User: The target is a bacterial DUF7793 domain-containing protein, and the binder is a 78-residue minibinder.

Target: MLLNNFIVYISDIQNFSGMVVDGTYAKMWISEGILFFVYKEIYEINRSMAREIVSQRLQLQNENSYPIFCDLRAITNAQKQARDYLAIEGAYMTTALALLVEDEHAMAITQLYIKTSSPAYPTRVFIDKRKALLFLQEYK

Starting binder: SNLSPAERAREEALLFSLLKEMFDSISWRKLLELLRRASAVPGLTEGDFESITRSMGFSESNIALLMRIHRVEQKLAS

Modelled complex:
């Protein structure tokens, strides 16, 4: 019992650099120089939720910039105020962004949005996770 | 397309402006659903598009915005 608890504790400490933040709205972790950001099932993101999510991401980043893999497939909507917050405050410590979406229709709308928002760092939309990760390799 | 370079540039600038307004006023969920419904209609007419937007319960101002975007897209595609 005590030895098993110690082994679990040591394993958690040894994996600290790979710590997972399992928040209310998103699960986040860093692996091989990429920040993975996976939204949980959310009907609509508001500004308060966006602020909490960005705060958690920046805390995980510990003053380091990363390319970000962002899985959008579980989000239904985002309010304008949330999108504006993510575009400005959420861009902090981001070197590149890969957005994973469900299908070609979601890709088309997301690409139009990106075109109109003109992000300050390389941003691409993908249906294929492998292609998304390949894109991000250039920015590690 | 029969648009001159200058005419095409004007329509593209108009489309850009209308798309910004669209994202400000219409939820992502409704836009995605609209695109899915419209793409499922073979030979989609302007009347079909309007009928879809009305059946989805868009406001009159948002229907007008979406119809204007649709028409500009048709001009640019032709």
């Amino acid at each position: 019992m005590l030895l098993n608890n110690f082994i679990v504790y040591i394993s958690d400490i040894q994996n600290f650099s790979g710590m997972v933040v399992d928040g209310t709205y998103a699960k986040m972790w860093i692996s091989e120089g990429i920040l993975f950001f996976v939204y949980k099932e959310i009907y609509e993101i508001n500004r308060s939720m966006a602020r909490e999510i960005v705060s958690q991401r920046l805390q995980l980043q510990n003053e380091n910039s990363y390319p970000i893999f962002c899985d959008l497939r579980a989000i239904t909507n985002a309010q304008k105020q949330a999108r504006d917050y993510l575009a400005i405050e959420g861009a902090y410590m981001t070197t590149a962004l890969a957005l994973l979406v469900e299908d070609e229709h979601a890709m088309a709308i997301t690409q139009l949005y990106i075109k109109t928002s003109s992000p300050a760092y390389p941003t691409r939309v993908f249906i294929d996770k492998r292609k998304a990760l390949l894109f991000l390799q250039e920015y590690k | 397309s029969n648009l001159s370079p200058a005419e095409r540039a004007r329509e593209e600038a108009l489309l850009f402006s209308l798309l910004k307004e669209m994202f400000d006023s219409i939820s992502w969920r409704k836009l995605l659903e609209l695109l899915r419904r419209a793409s499922a209609v073979p030979g989609l007419t302007e009347g079909d598009f309007e009928s879809i937007t009305r059946s989805m319960g868009f406001s009159e101002s948002n229907i007008a915005l979406l119809m204007r975007i649709h028409r500009v897209e048709q001009k640019l595609a032709s």

Where do they meet?

Reply: Mainly along the target's helix from His105 to Thr116, plus its helical Lys80 and Arg83 and loop residues Thr76 and Asn77. All structures and outcomes here are computed, with no lab measurement behind them. Each candidate mutates the baseline, the best binder so far, and is compared with it.

User: Phe16, in binder helix 1, rests against target Thr116. Does F16H weaken or strengthen the grip?

Reply: Neither; the predicted grip is essentially unchanged, so the baseline stays. Histidine's ring also meets Thr116.

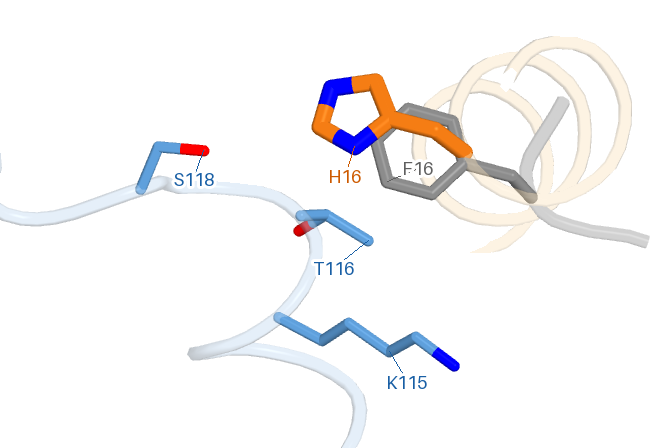
F16H near target Lys115, Thr116 and Ser118, with the old side chain gray, the new one orange and target residues blue. Only one of the repeated predictions is pictured each time, with dashes for its possible hydrogen bonds; only those that persist from model to model count as bonds in the text.

User: The binder's loop residue Ser27 grazes target Asn77, and its Ser39, in helix 2, hydrogen-bonds to target His105. In what direction would S27L with S39Q move binding?

Reply: Downward, by prediction. No reliable bound arrangement emerges, so contacts cannot explain the drop, and neither mutation can be singled out.

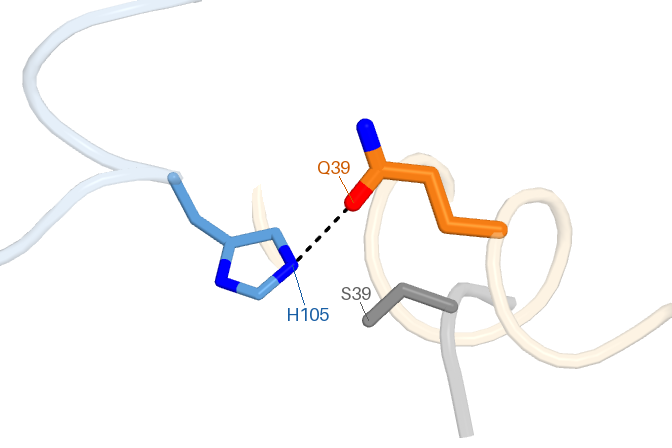
S39Q beside target His105.

User: Trp28, in binder helix 2, lies against target Ile109, Thr110 and Tyr113, with a backbone hydrogen bond to Asn77. Is binding diminished in the W28V candidate?

Reply: Yes, predicted binding is diminished. Only the backbone bond survives; valine is probably too short to reach that largely hydrophobic patch.

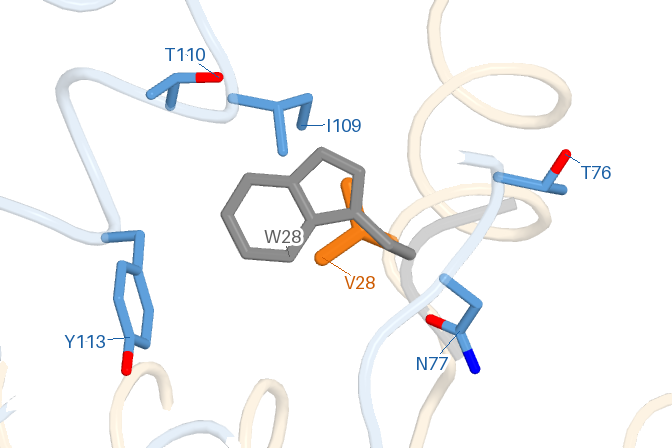
W28V with target Asn77, Ile109, Thr110 and Tyr113.

User: Leu32, in binder helix 2, touches target His105 and Ala106. Tell me what L32I does to affinity.

Reply: It raises predicted affinity and becomes the baseline. Isoleucine keeps both contacts and adds target Ile109, which binder Leu31 now meets too. Branching closer to the backbone may help the helices nestle together.

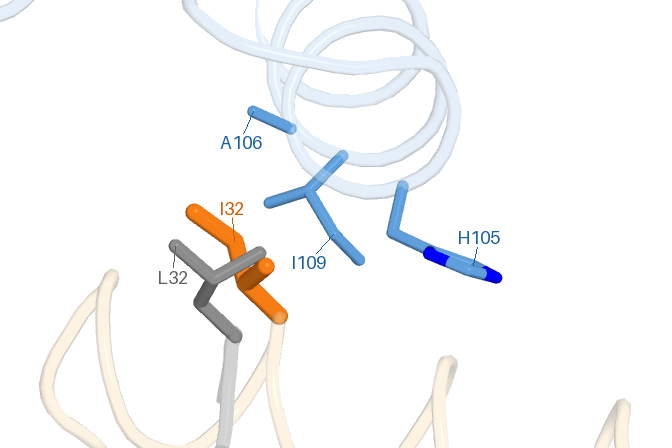
L32I with target His105, Ala106 and Ile109.

User: Binder Leu35, a turn further along, sits against target His105 and Ile109. Does L35H loosen or tighten the grip?

Reply: It tightens the modelled grip and is carried forward. Histidine keeps those contacts, adds target Ala108 and hydrogen-bonds to His105, while binder Ser39 loses its bond there. A compact ring that can both pack and bond seems to suit this partly polar spot.

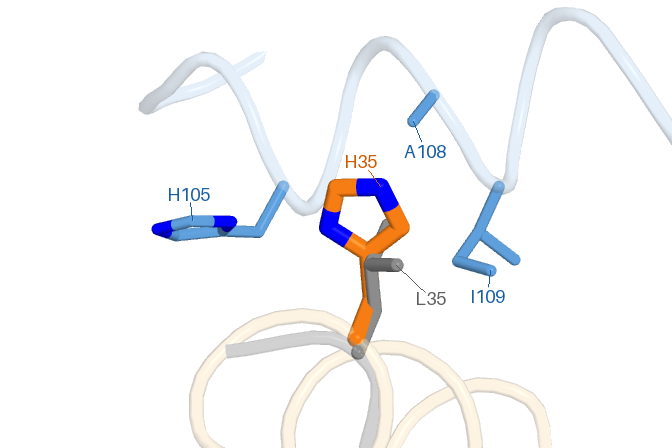
L35H with target His105, Ala108 and Ile109.

User: With binder His35 bonded to target His105, which way would H35Y move binding?

Reply: Sharply downward in the prediction, so His35 stays. Tyrosine still touches target His105, Ala108 and Ile109, but the hydrogen bond is gone. Leucine lacks that bond too, so tyrosine's bulk may add to the penalty.

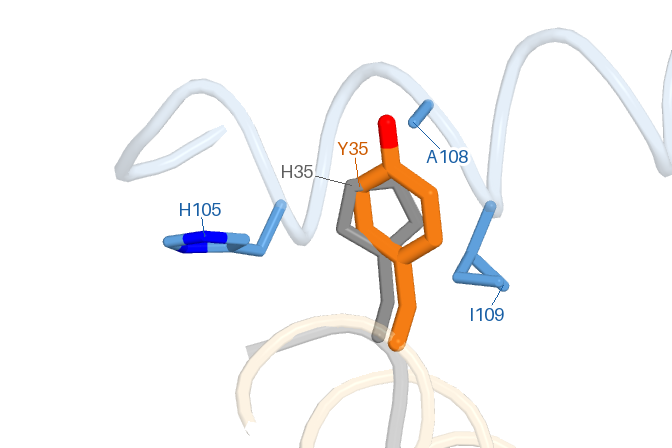
H35Y with target His105, Ala108 and Ile109.

User: Leu31, in binder helix 2, leans on target Ile109. Is binding diminished with L31F?

Reply: Yes, predicted binding is greatly diminished. Phenylalanine keeps Ile109 and even adds target Leu112, so the contacts don't explain it. The larger ring might disturb how the helices sit.

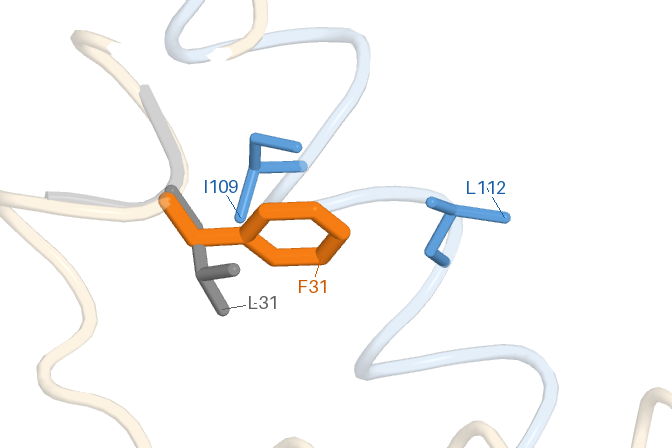
L31F with target Ile109 and Leu112.

User: Arg29, in binder helix 2, touches target Thr76 and makes a backbone hydrogen bond to Asn77. What does R29Y do to affinity?

Reply: It leaves computed affinity about the same. Tyrosine keeps the Thr76 contact without the bond, suggesting that bond is dispensable here.

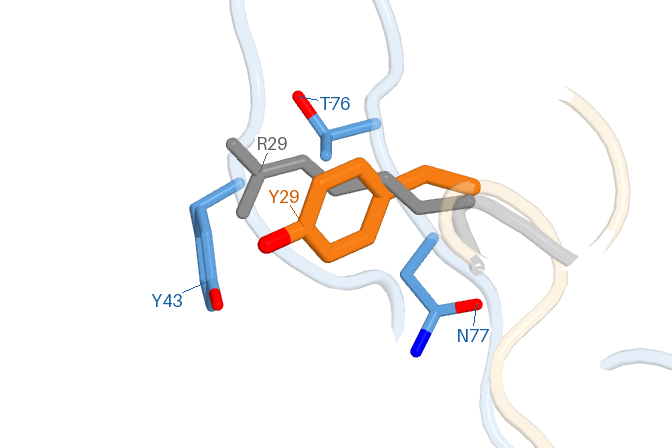
R29Y with target Tyr43, Thr76 and Asn77.

User: Phe23, in binder helix 1, nestles against target Ile109, Leu112 and Tyr113, with a backbone hydrogen bond to Arg83. Does F23W weaken or strengthen the grip?

Reply: Neither, by prediction. Tryptophan preserves those contacts and adds a hydrogen bond to target Thr116, with no evident benefit. Either ring system apparently covers the patch well enough.

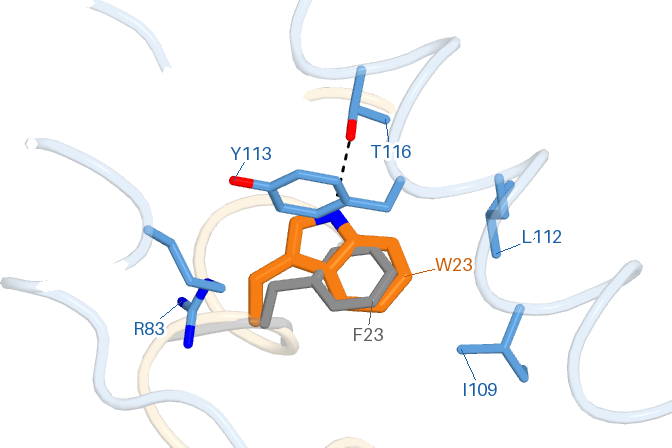
F23W with target Arg83, Ile109, Leu112, Tyr113 and Thr116.

User: Take that same Phe23 and binder Ile32, which touches target His105, Ala106 and Ile109. Where would F23Y with I32G move binding?

Reply: Far downward, as predicted, with no dependable placement of the binder. Glycine removes a packing side chain and tends to destabilize helices, while tyrosine brings a hydroxyl to a greasy patch. Either or both could be responsible.

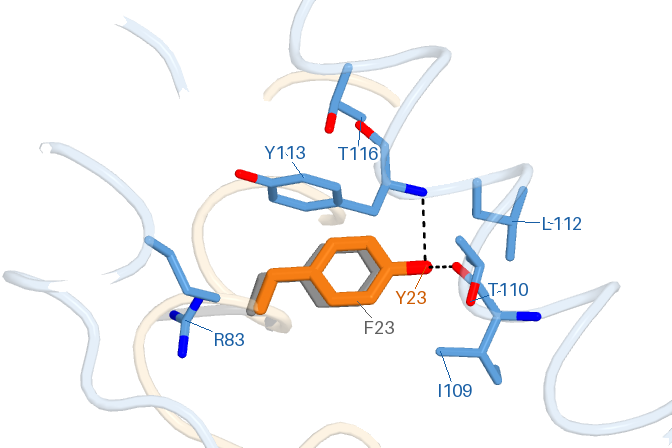
F23Y with target Arg83, Ile109, Leu112 and Tyr113.

User: Back to binder Phe16, against target Thr116. Is binding diminished in the F16S candidate?

Reply: No, predicted binding is essentially undiminished. Serine makes no lasting target contact, which suggests the ring contributes little.

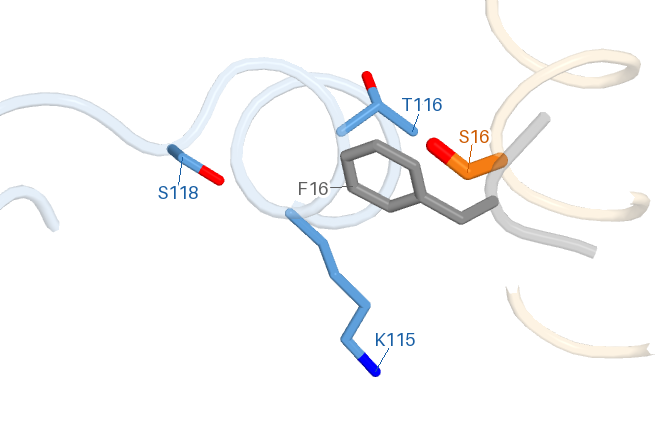
F16S with target Lys115, Thr116 and Ser118.

User: Binder Phe16 touches target Thr116, while Gln74, in binder helix 4, has no stable target contact. Tell me what F16H with Q74K does to affinity.

Reply: Expected affinity stays about level. Histidine touches Thr116 and hydrogen-bonds to its backbone, and lysine finds no steady partner on the target. The new bond may merely replace one with water.

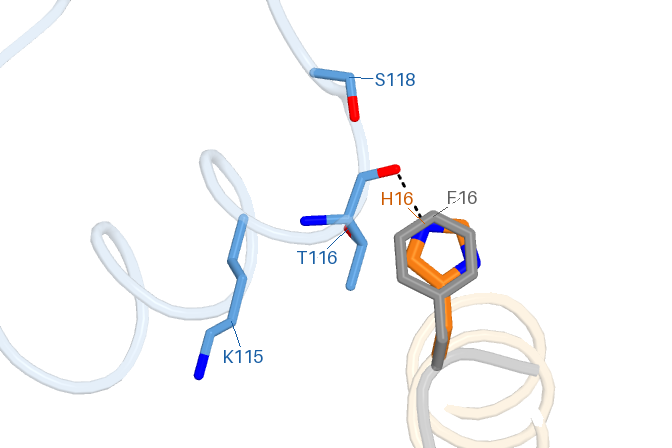
F16H with target Lys115, Thr116 and Ser118.

User: Binder Arg29 still meets target Thr76 and Asn77. Does R29F weaken or strengthen the grip?

Reply: Neither; the modelled grip holds. Phenylalanine retains both the Thr76 contact and the backbone bond to Asn77, so the positive charge seems unnecessary.

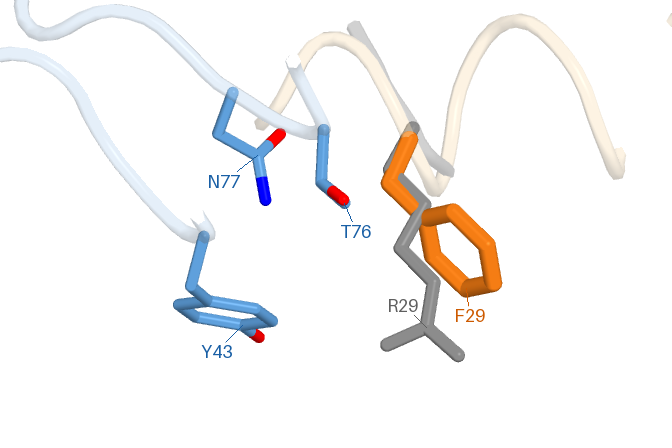
R29F with target Tyr43, Thr76 and Asn77.

User: In what direction would R29K, at that same spot, move binding?

Reply: Predicted binding stays put. Lysine touches target Thr76 but drops the Asn77 bond, again suggesting a tolerant position.

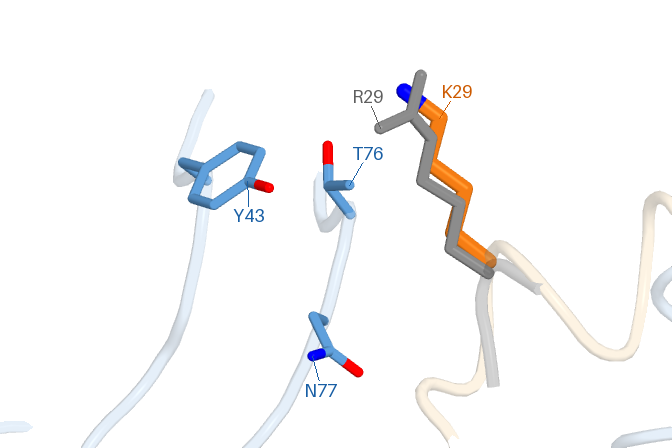
R29K with target Tyr43, Thr76 and Asn77.

User: Arg36, in binder helix 2, forms a salt bridge with target Asp103 and touches His105. Is binding diminished with R36Q?

Reply: No, computed binding is about the same. Glutamine keeps the His105 contact and loses the bridge, which water may screen enough to make it worth little.

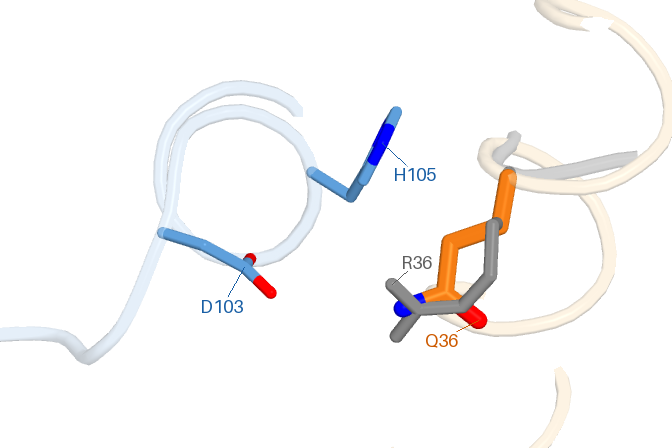
R36Q with target Asp103 and His105.

User: Binder Ser27 only brushes target Asn77. What does S27E do to affinity?

Reply: It leaves predicted affinity essentially unchanged. Glutamate also just skims Asn77, probably too lightly to matter.

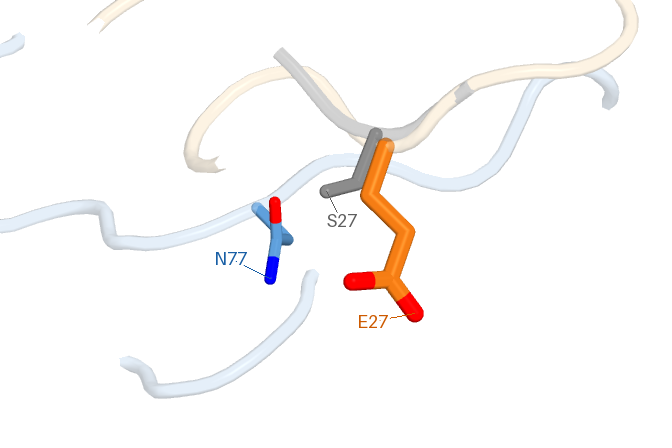
S27E beside target Asn77.

User: In the current baseline, binder Trp28 touches only target Ile109, and binder Arg29 meets target Thr76 and Asn77. Does W28F with R29A weaken or strengthen the grip?

Reply: It strengthens the predicted grip, and both mutations join the baseline. Phenylalanine lies against target Arg83, Ile109 and Tyr113, alanine gives up Thr76, and both make backbone hydrogen bonds to Asn77. The smaller ring may seat better while keeping the reach valine lacks, but neither mutation is tested alone.

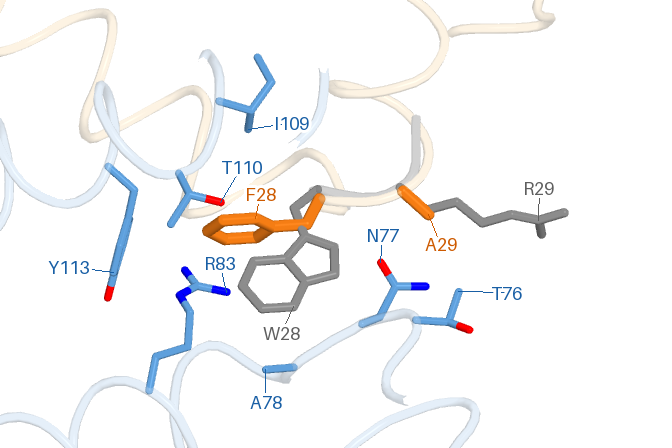
W28F and R29A with target Thr76, Asn77, Arg83, Ile109 and Tyr113.

User: Binder Phe16 still rests on target Thr116, and Asn62, in binder helix 4, has no persistent target contact. Which way would F16H with N62D move binding?

Reply: Neither way, by prediction, so the baseline stays. Histidine again touches Thr116 and bonds to its backbone, while aspartate makes no lasting target contact. Both positions appear peripheral.

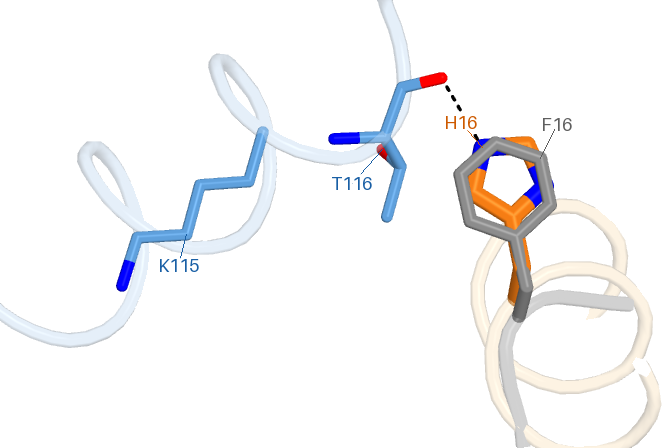
F16H with target Lys115 and Thr116.

User: Which candidate ranks best overall?

Reply: The one carrying W28F, R29A, L32I and L35H. It ranks far above the start, with a confidently predicted interface.

Final binder: SNLSPAERAREEALLFSLLKEMFDSISFAKLIELHRRASAVPGLTEGDFESITRSMGFSESNIALLMRIHRVEQKLAS

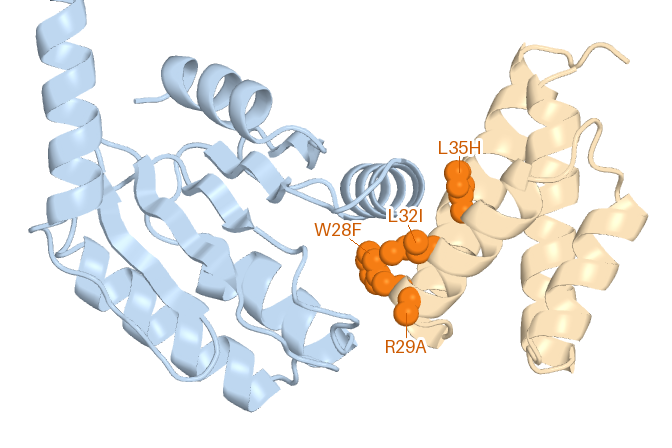
The whole final complex, with the target pale blue, the binder pale orange and side chains that differ from the start as orange spheres.

User: What does this target want from a binder?

Reply: The predictions favor closely fitted hydrophobic side chains around target Ile109, Leu112 and Tyr113. On the binder, that means phenylalanine or tryptophan at 23, an aromatic ring at 28 (best as phenylalanine paired with Ala29), leucine at 31 and isoleucine at 32. They also favor histidine at 35, hydrogen-bonded to target His105. Backbone bonds to target Asn77 and Arg83 flank this core, as does an untested salt bridge from binder Asp24 to target Lys80.

Binder positions 16 and 29 accept varied side chains, and position 36 seems not to need its charge. The predictions disfavor large rings at 31 or 35, a side chain as short as valine at 28, and the pairs S27L with S39Q and F23Y with I32G.